Nanobody mutations at the helix and strand surface of a PepSY domain

The site on this PepSY domain-containing protein from Methylocystaceae posed a mixed chemical problem. Its helices and strands placed hydrophobic side chains close to acidic and basic ones, so a binder had to cover nonpolar surface while accommodating charges of both signs. All structures and binding effects described here were computed, not measured.

Target sequence: MARRADPSGGVDCLNGREARRAIAEKRAVTLAQALRTARDAWPGEVIDYRLCTYDGRVAYELTLLADDGRVGRVRVSASDGALLGVR

Starting nanobody: QVQLQESGGGLVQAGGSLRLSCAASGSIDDTLYTGWYRQAPGKEREFVAGIRISGRTDYADSVKGRFTISRDNAKNTVYLQMNSLKPEDTAVYYCAVKFFSSLRSRRPPPSMMDYWGQGTQVTVSS

Co-folded model of the target and the binder:
């Protein structure tokens, strides 16, 4: 049978050091730029972020916390800072 | 990978002012939170002031109205302006930053912070 996929289980996302390197090397828009897009779409305070790859494209996955405790998740293109989705 | 260096500490009389600086060796544009903490002899390190990436600030009750935290991203530096100093403010002051993971707390305890500076002594004489 075919070998088990070696997916690095959830490793499509950069770790923190890799994410900071990508931003420093300008392979992704800055977190500040991504946050402007995200907060316009879902008002809240960012409490976590990841840079993840989807079909070869890199995006921010941002987690925002509203004053009332609701949590929003916003995806923003790392290449140009465009809103890709809100959940 | 960020190195933090505090400066601006020293000896000052009660009622006086000091401005502490926390200079980072790398960019702080991706820092979710920067905080000032202090530790007096024989006591645990405690939160003093913090600033979130959004610019929102928070302060320990004991310093509200006397201390102001601010950030200059162009200089990769965070400041703590300390006015109306009291002998009780005597401590080693540390800056610390957090890059990742859930940060729901407005006043994160020291255990939640990712990187620390080496500290600068502030001594307030009466």
């Amino acid at each position: 049978m075919a070998r088990r996929a070696d997916p690095s289980g959830g490793v499509d996302c950069l770790n923190g050091r890799e994410a900071r390197r990508a931003i420093a090397e300008k392979r992704a828009v800055t977190l500040a730029q991504a946050l402007r897009t995200a907060r316009d779409a879902w008002p809240g305070e960012v409490i976590d972020y990841r840079l993840c790859t989807y079909d070869g494209r890199v995006a921010y996955e941002l987690t925002l916390l509203a004053d009332d405790g609701r949590v929003g998740r916003v995806r923003v293109s790392a290449s140009d800072g465009a809103l890709l989705g809100v959940r | 990978q960020v190195q933090l260096q505090e400066s601006g500490g020293g000896l000052v009389q009660a009622g006086g002012s000091l401005r502490l600086s926390c200079a980072a060796s790398g960019s702080i544009d991706d820092t979710l939170y920067t905080g000032w903490y202090r530790q007096a002899p024989g006591k645990e390190r405690e939160f003093v002031a913090g600033i979130r990436i959004s610019g929102r600030t928070d302060y320990a009750d004991s310093v509200k109205g006397r201390f102001t935290i601010s950030r200059d991203n162009a200089k990769n530096t965070v400041y703590l302006q300390m006015n109306s100093l009291k002998p009780e403010d005597t401590a080693v002051y540390y800056c610390a930053v957090k890059f990742f993971s859930s940060l729901r707390s407005r006043r994160p305890p020291p255990s939640m912070m990712d990187y620390w500076g080496q500290g600068t002594q502030v001594t307030v004489s009466s």

Residues were numbered sequentially along each chain, not by an antibody convention. Every mutation was made in the nanobody and compared with the baseline, the best design up to that point.

(1) S101G, in CDR3, was predicted to boost binding and entered the baseline. The backbone of Ser101 had hydrogen-bonded to target Asp48, whereas Gly101 only grazed target Ile47 and Asp48. These contacts did not explain the gain, although glycine may have let the loop settle more easily against the strand.

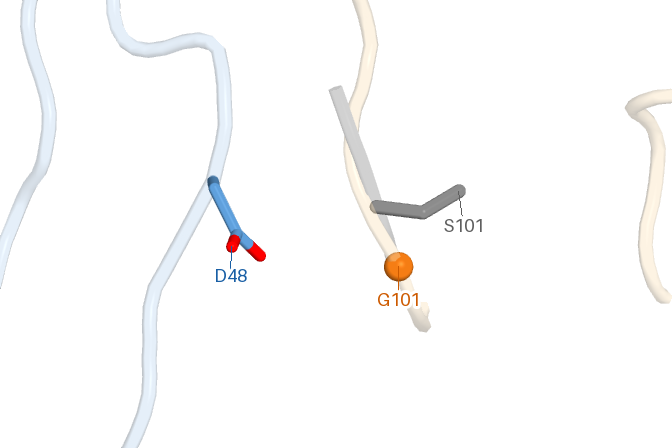
S101G beside target Asp48, with the old side chain in gray, the new one in orange and target residues in blue. In every panel, a dashed line is a polar contact in that particular model; the text goes by what most predictions agree on, which may be fewer bonds.

(2) F100Y, also in CDR3, ranked better and was kept. Phe100 had rested on target Gly16 and Arg20. Tyr100 hydrogen-bonded to the backbone of target Leu14 and Leu51 and packed against Leu14, Asn15, Gly16, Ala19, Tyr49 and Arg50, suggesting that the added hydroxyl anchored the ring between loop, helix and strand. Elsewhere, nanobody Gly101 gained a backbone hydrogen bond with target Tyr49, Phe99 reached target Ile23, and Arg52 formed a salt bridge with target Glu45.

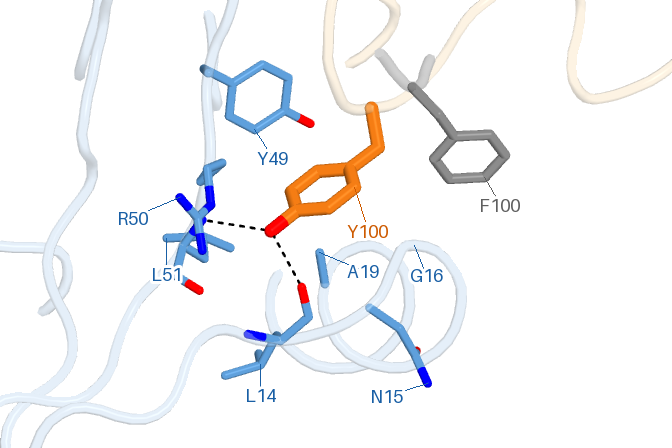
F100Y among target Leu14, Asn15, Gly16, Ala19, Tyr49, Arg50 and Leu51.

(3) With F99V in CDR3, the modelled interaction got much weaker. Valine preserved the backbone hydrogen bond to target Tyr49 and the contact with Arg20, but did not reach Ile23 as phenylalanine had. The nanobody's Arg52 salt bridge also disappeared, though its Asp30 gained one with target Arg20. The smaller side chain probably covered the helix less well.

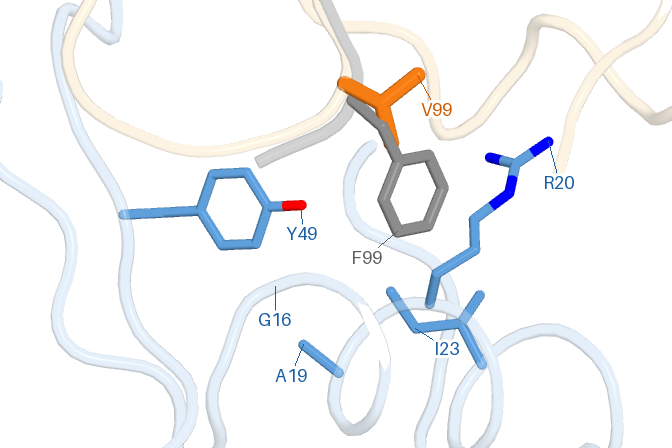
F99V with target Gly16, Ala19, Arg20, Ile23 and Tyr49.

(4) The CDR1 mutation D29Q left the ranking essentially unchanged and was not adopted. Asp29 had only brushed target Ala32, and Gln29 made no lasting contact. The charge at this peripheral position appeared to matter little.

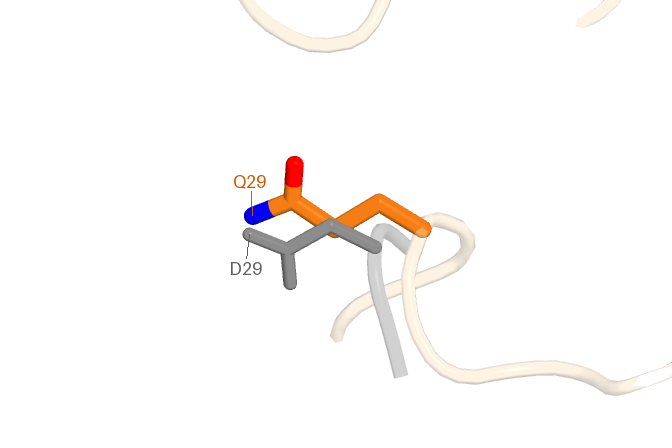
D29Q, with no target residue near enough to be drawn.

(5) I53V, in CDR2, was predicted to diminish binding. Ile53 had lain against the helical target residues Leu31 and Leu35. The shorter valine touched Leu31 and Ala32 but lost Leu35, which suggested a poorer fit to this hydrophobic patch.

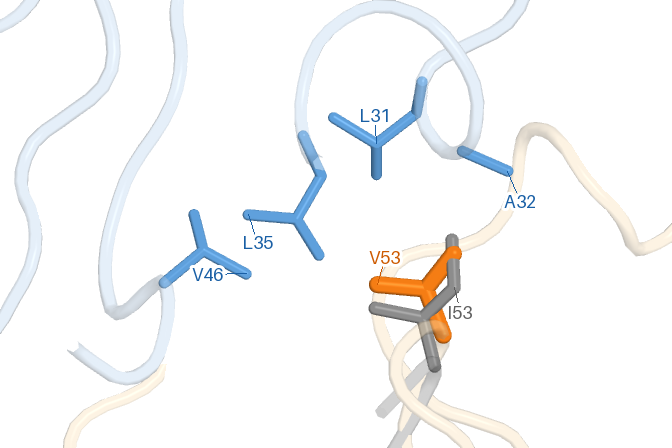
I53V with target Leu31, Ala32, Leu35 and Val46.

(6) G101F was predicted to destabilize the complex severely. Gly101 had shared a backbone hydrogen bond with target Tyr49, but the mutant could not be placed on the target with confidence, so its contacts were unknown. Given the earlier advantage of glycine over serine, this close approach to the strand plausibly left little room for a side chain.

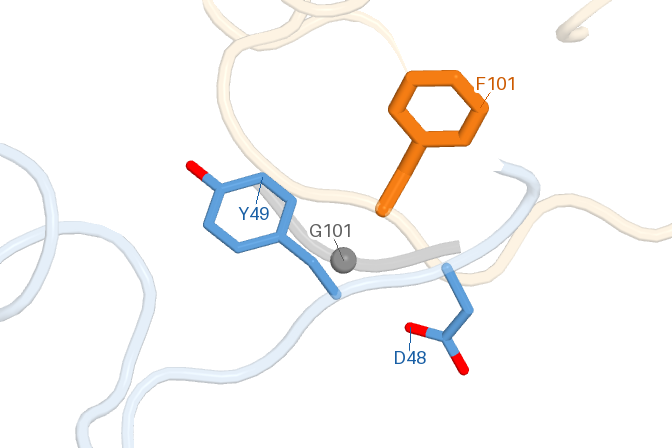
G101F, laid onto the baseline pose, beside target Asp48 and Tyr49.

(7) The I53Y mutant ranked worse. Tyrosine maintained isoleucine's contacts with target Leu31 and Leu35 and added Val46. However, nanobody Leu32 lost target Leu31, and nanobody Ser102 lost its hydrogen bond to target Asp48. The larger ring may have fitted the patch only by shifting other parts of the interface.

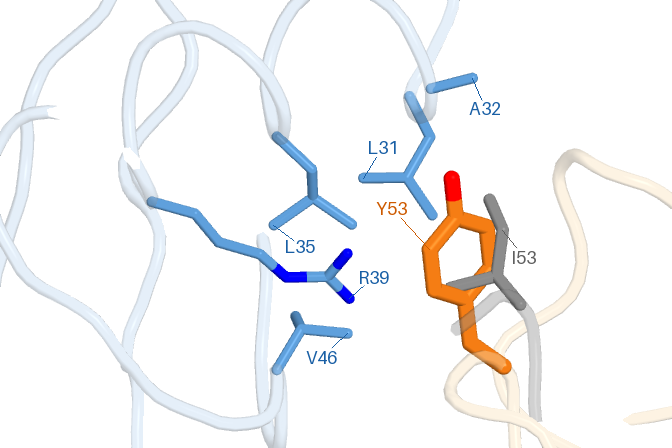
I53Y with target Leu31, Ala32, Leu35, Arg39 and Val46.

(8) I53L weakened the modelled interaction. Leucine still covered target Leu31 and Leu35 and also touched Ala32, but nanobody Phe99 lost target Ile23 and the Ser102 hydrogen bond broke. Because leucine and isoleucine are isomers, the preference at this position seemed to involve shape as well as size.

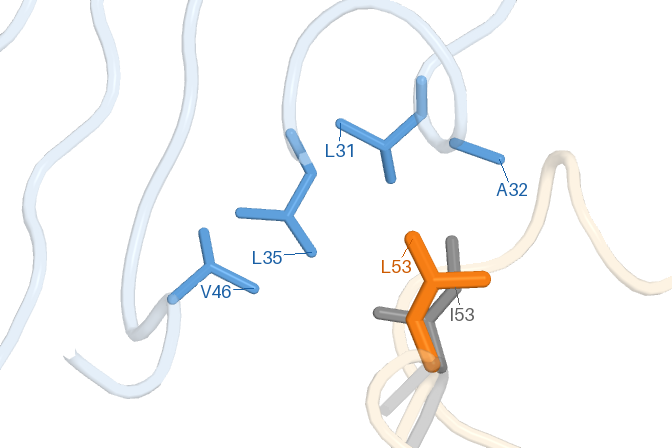
I53L with target Leu31, Ala32, Leu35 and Val46.

(9) A large drop in predicted binding followed R52E in CDR2. Arg52 had packed against target Glu45 and formed a salt bridge with it. Glu52 instead put a negative charge beside that carboxylate, making repulsion the likely cause.

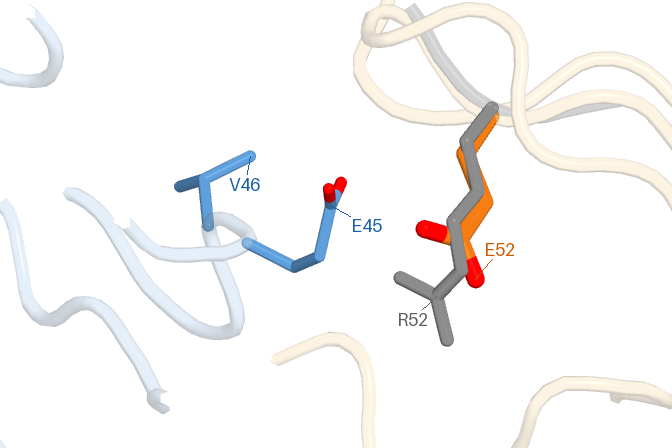
R52E beside target Glu45 and Val46.

(10) Y115K, at the end of CDR3, ranked far worse. Tyr115 had both packed on and hydrogen-bonded to target Arg20, while lysine held no stable contact. A positive side chain was presumably a poor partner for the arginine. Nanobody Tyr100 also lost its hydrogen bond to the target Leu14 backbone, and packing loosened at nanobody Ile53 and Phe99.

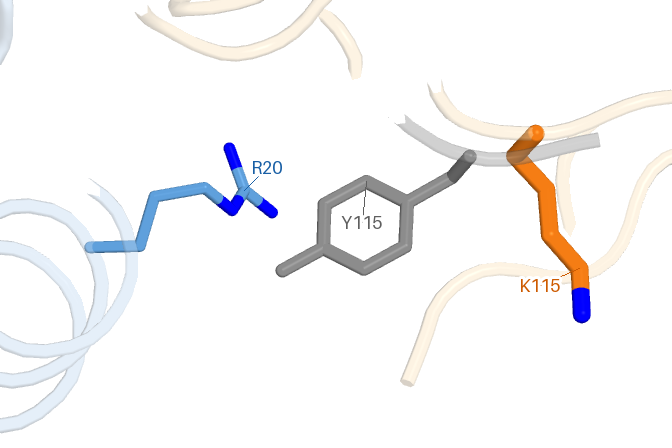
Y115K beside target Arg20.

(11) The CDR3 mutation S102L was predicted to destabilize the complex. Ser102 had hydrogen-bonded to target Asp48. Leucine packed on target Ile47 and Asp48 but had no hydroxyl to offer, and the added nonpolar contact apparently did not compensate. The nanobody's Arg52 salt bridge was lost as well.

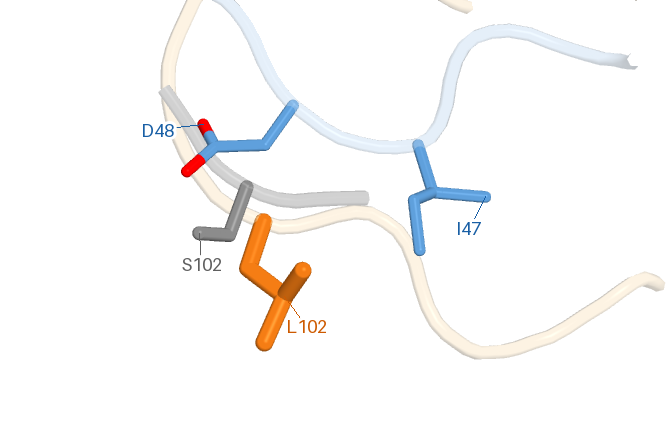
S102L beside target Ile47 and Asp48.

(12) S102A also ranked below the baseline. Alanine still touched target Asp48 without hydrogen-bonding to it, and both the nanobody's Arg52 salt bridge and its Gly101 backbone bond to target Tyr49 disappeared. Since small and large nonpolar replacements both fared worse, the serine hydroxyl was probably the useful feature.

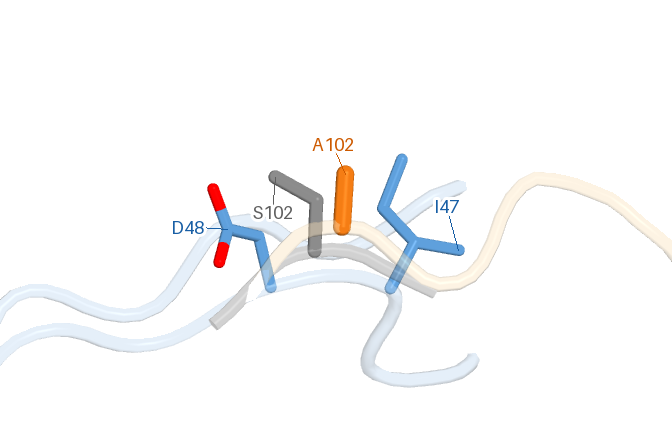
S102A beside target Ile47 and Asp48.

(13) With L32M in CDR1, the modelled interaction got stronger, and the mutant became the baseline. Leu32 had contacted target Leu31, Val46 and Tyr49, whereas Met32 lay on Asp48 and Tyr49. The flexible, unbranched side chain may have suited the strand better. The contacts alone did not account for the gain, since the nanobody also lost its Arg52 salt bridge, its Phe99 contact with target Ile23 and its Ser102 packing on target Asp48.

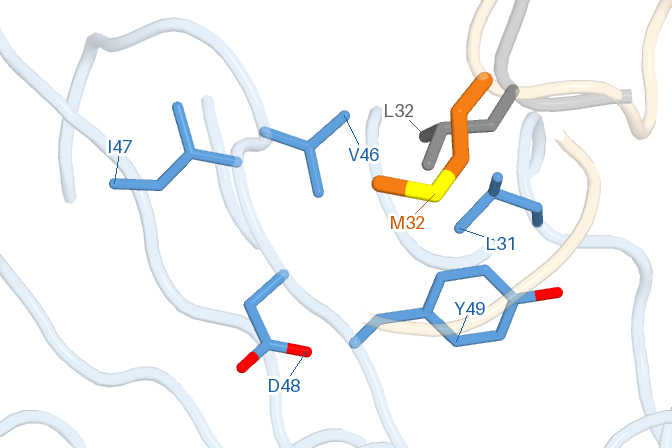
L32M with target Leu31, Val46, Ile47, Asp48 and Tyr49.

(14) F99V, now tested alongside Met32, was predicted to diminish binding. The backbone hydrogen bond to target Tyr49 survived, but phenylalanine's packing on target Arg20 did not. In both backgrounds valine gave up a helix contact, consistent with a need for the larger side chain.

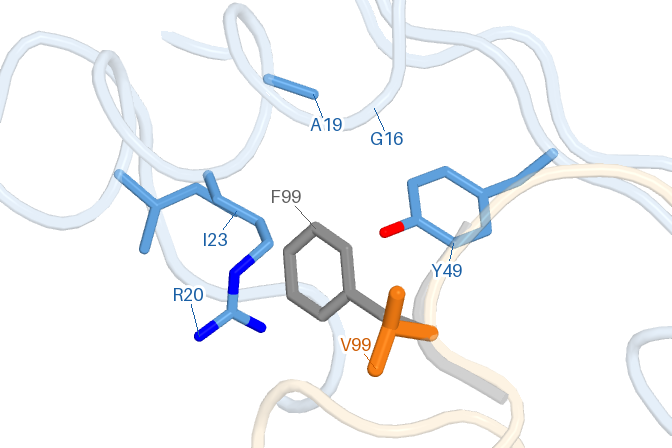
F99V in the Met32 background, with target Gly16, Ala19, Arg20, Ile23 and Tyr49.

(15) Repeated on this baseline, I53L ranked worse. Leucine again added target Ala32 to the Leu31 and Leu35 contacts, and nanobody Met32 gained target Ile47. No lost contact explained the result, leaving side-chain shape as a tentative reason.

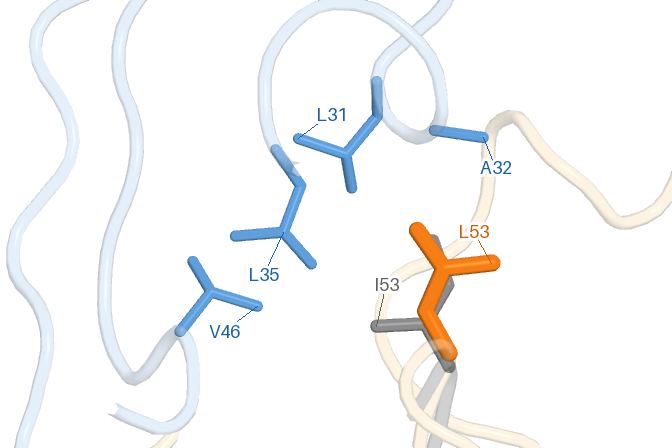
I53L in the Met32 background, with target Leu31, Ala32, Leu35 and Val46.

(16) Y100I made the modelled interaction much weaker. Of tyrosine's broad footprint, isoleucine kept only target Gly16 and Tyr49, and the hydrogen bonds to the Leu14 and Leu51 backbone were gone. Nanobody Arg104 also lost its salt bridge with target Asp48. Hydrophobicity alone seemed insufficient here.

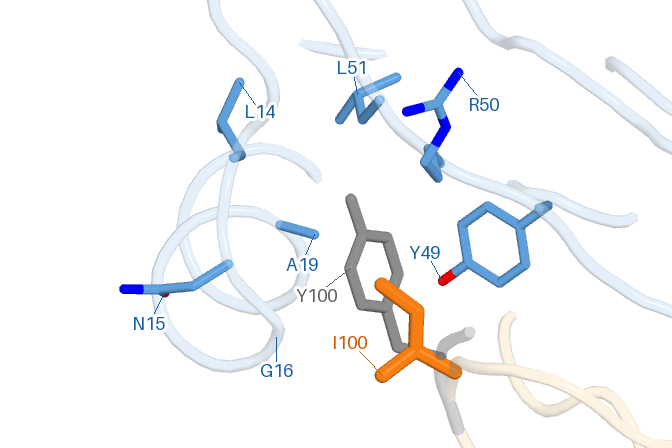
Y100I among target Leu14, Asn15, Gly16, Ala19, Tyr49, Arg50 and Leu51.

(17) Y100S was predicted to diminish binding sharply. Serine scarcely reached target Gly16 and Tyr49 and made none of tyrosine's hydrogen bonds. The nanobody's Gly101 backbone bond and Arg104 salt bridge were also lost. Together with the phenylalanine and isoleucine results, this implied that the site favored both a ring and a hydroxyl at its tip.

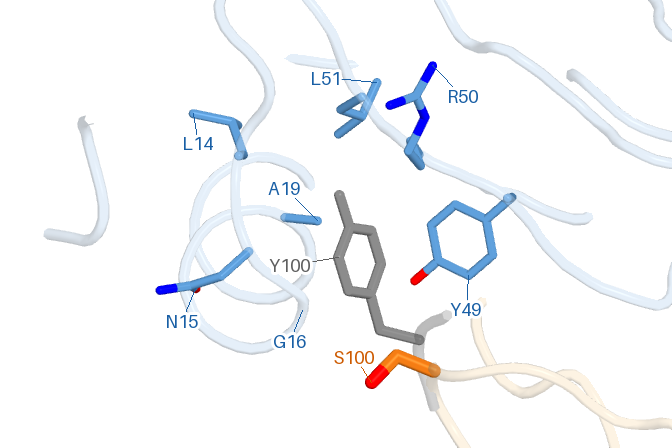
Y100S among target Leu14, Asn15, Gly16, Ala19, Tyr49, Arg50 and Leu51.

The best design combined S101G, F100Y and L32M. It ranked far better than the starting nanobody, and its interface was predicted with moderate confidence.

Final nanobody: QVQLQESGGGLVQAGGSLRLSCAASGSIDDTMYTGWYRQAPGKEREFVAGIRISGRTDYADSVKGRFTISRDNAKNTVYLQMNSLKPEDTAVYYCAVKFYGSLRSRRPPPSMMDYWGQGTQVTVSS

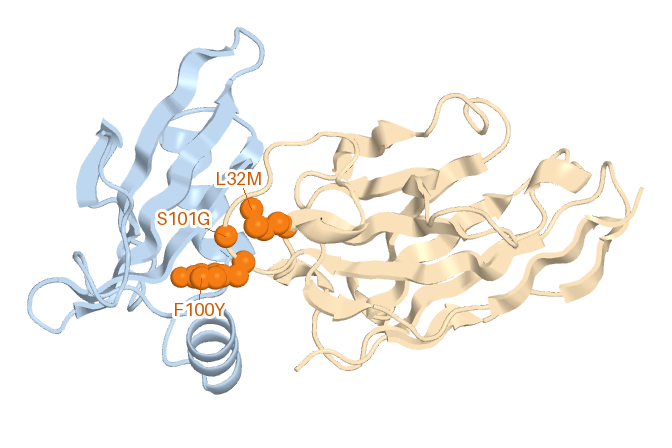
The final complex, with the target in pale blue, the nanobody in pale orange and the side chains that differ from the start as orange spheres.

Overall, the predictions favored a CDR3 lying close along the target strand. Nanobody Tyr100 supplied a ring and hydrogen bonds to the target Leu14 and Leu51 backbone, Gly101 paired with the backbone of target Tyr49, and Phe99 covered target Arg20. In the other loops, methionine was preferred to leucine at position 32, against target Asp48 and Tyr49, and isoleucine to every alternative tried at position 53, against target Leu31 and Leu35. Ser102 and Tyr115 were worth retaining as hydrogen-bonding side chains, although neither was among the final model's main contacts.

That model also paired nanobody Arg56 with target Asp67, Arg104 with Asp48, Ser54 with Glu45 and the Leu103 backbone with Ile47, but these positions were not varied. The predictions disfavored smaller side chains at nanobody positions 99 and 100, bulk at 101, nonpolar residues at 102, and like charges facing target Glu45 or Arg20.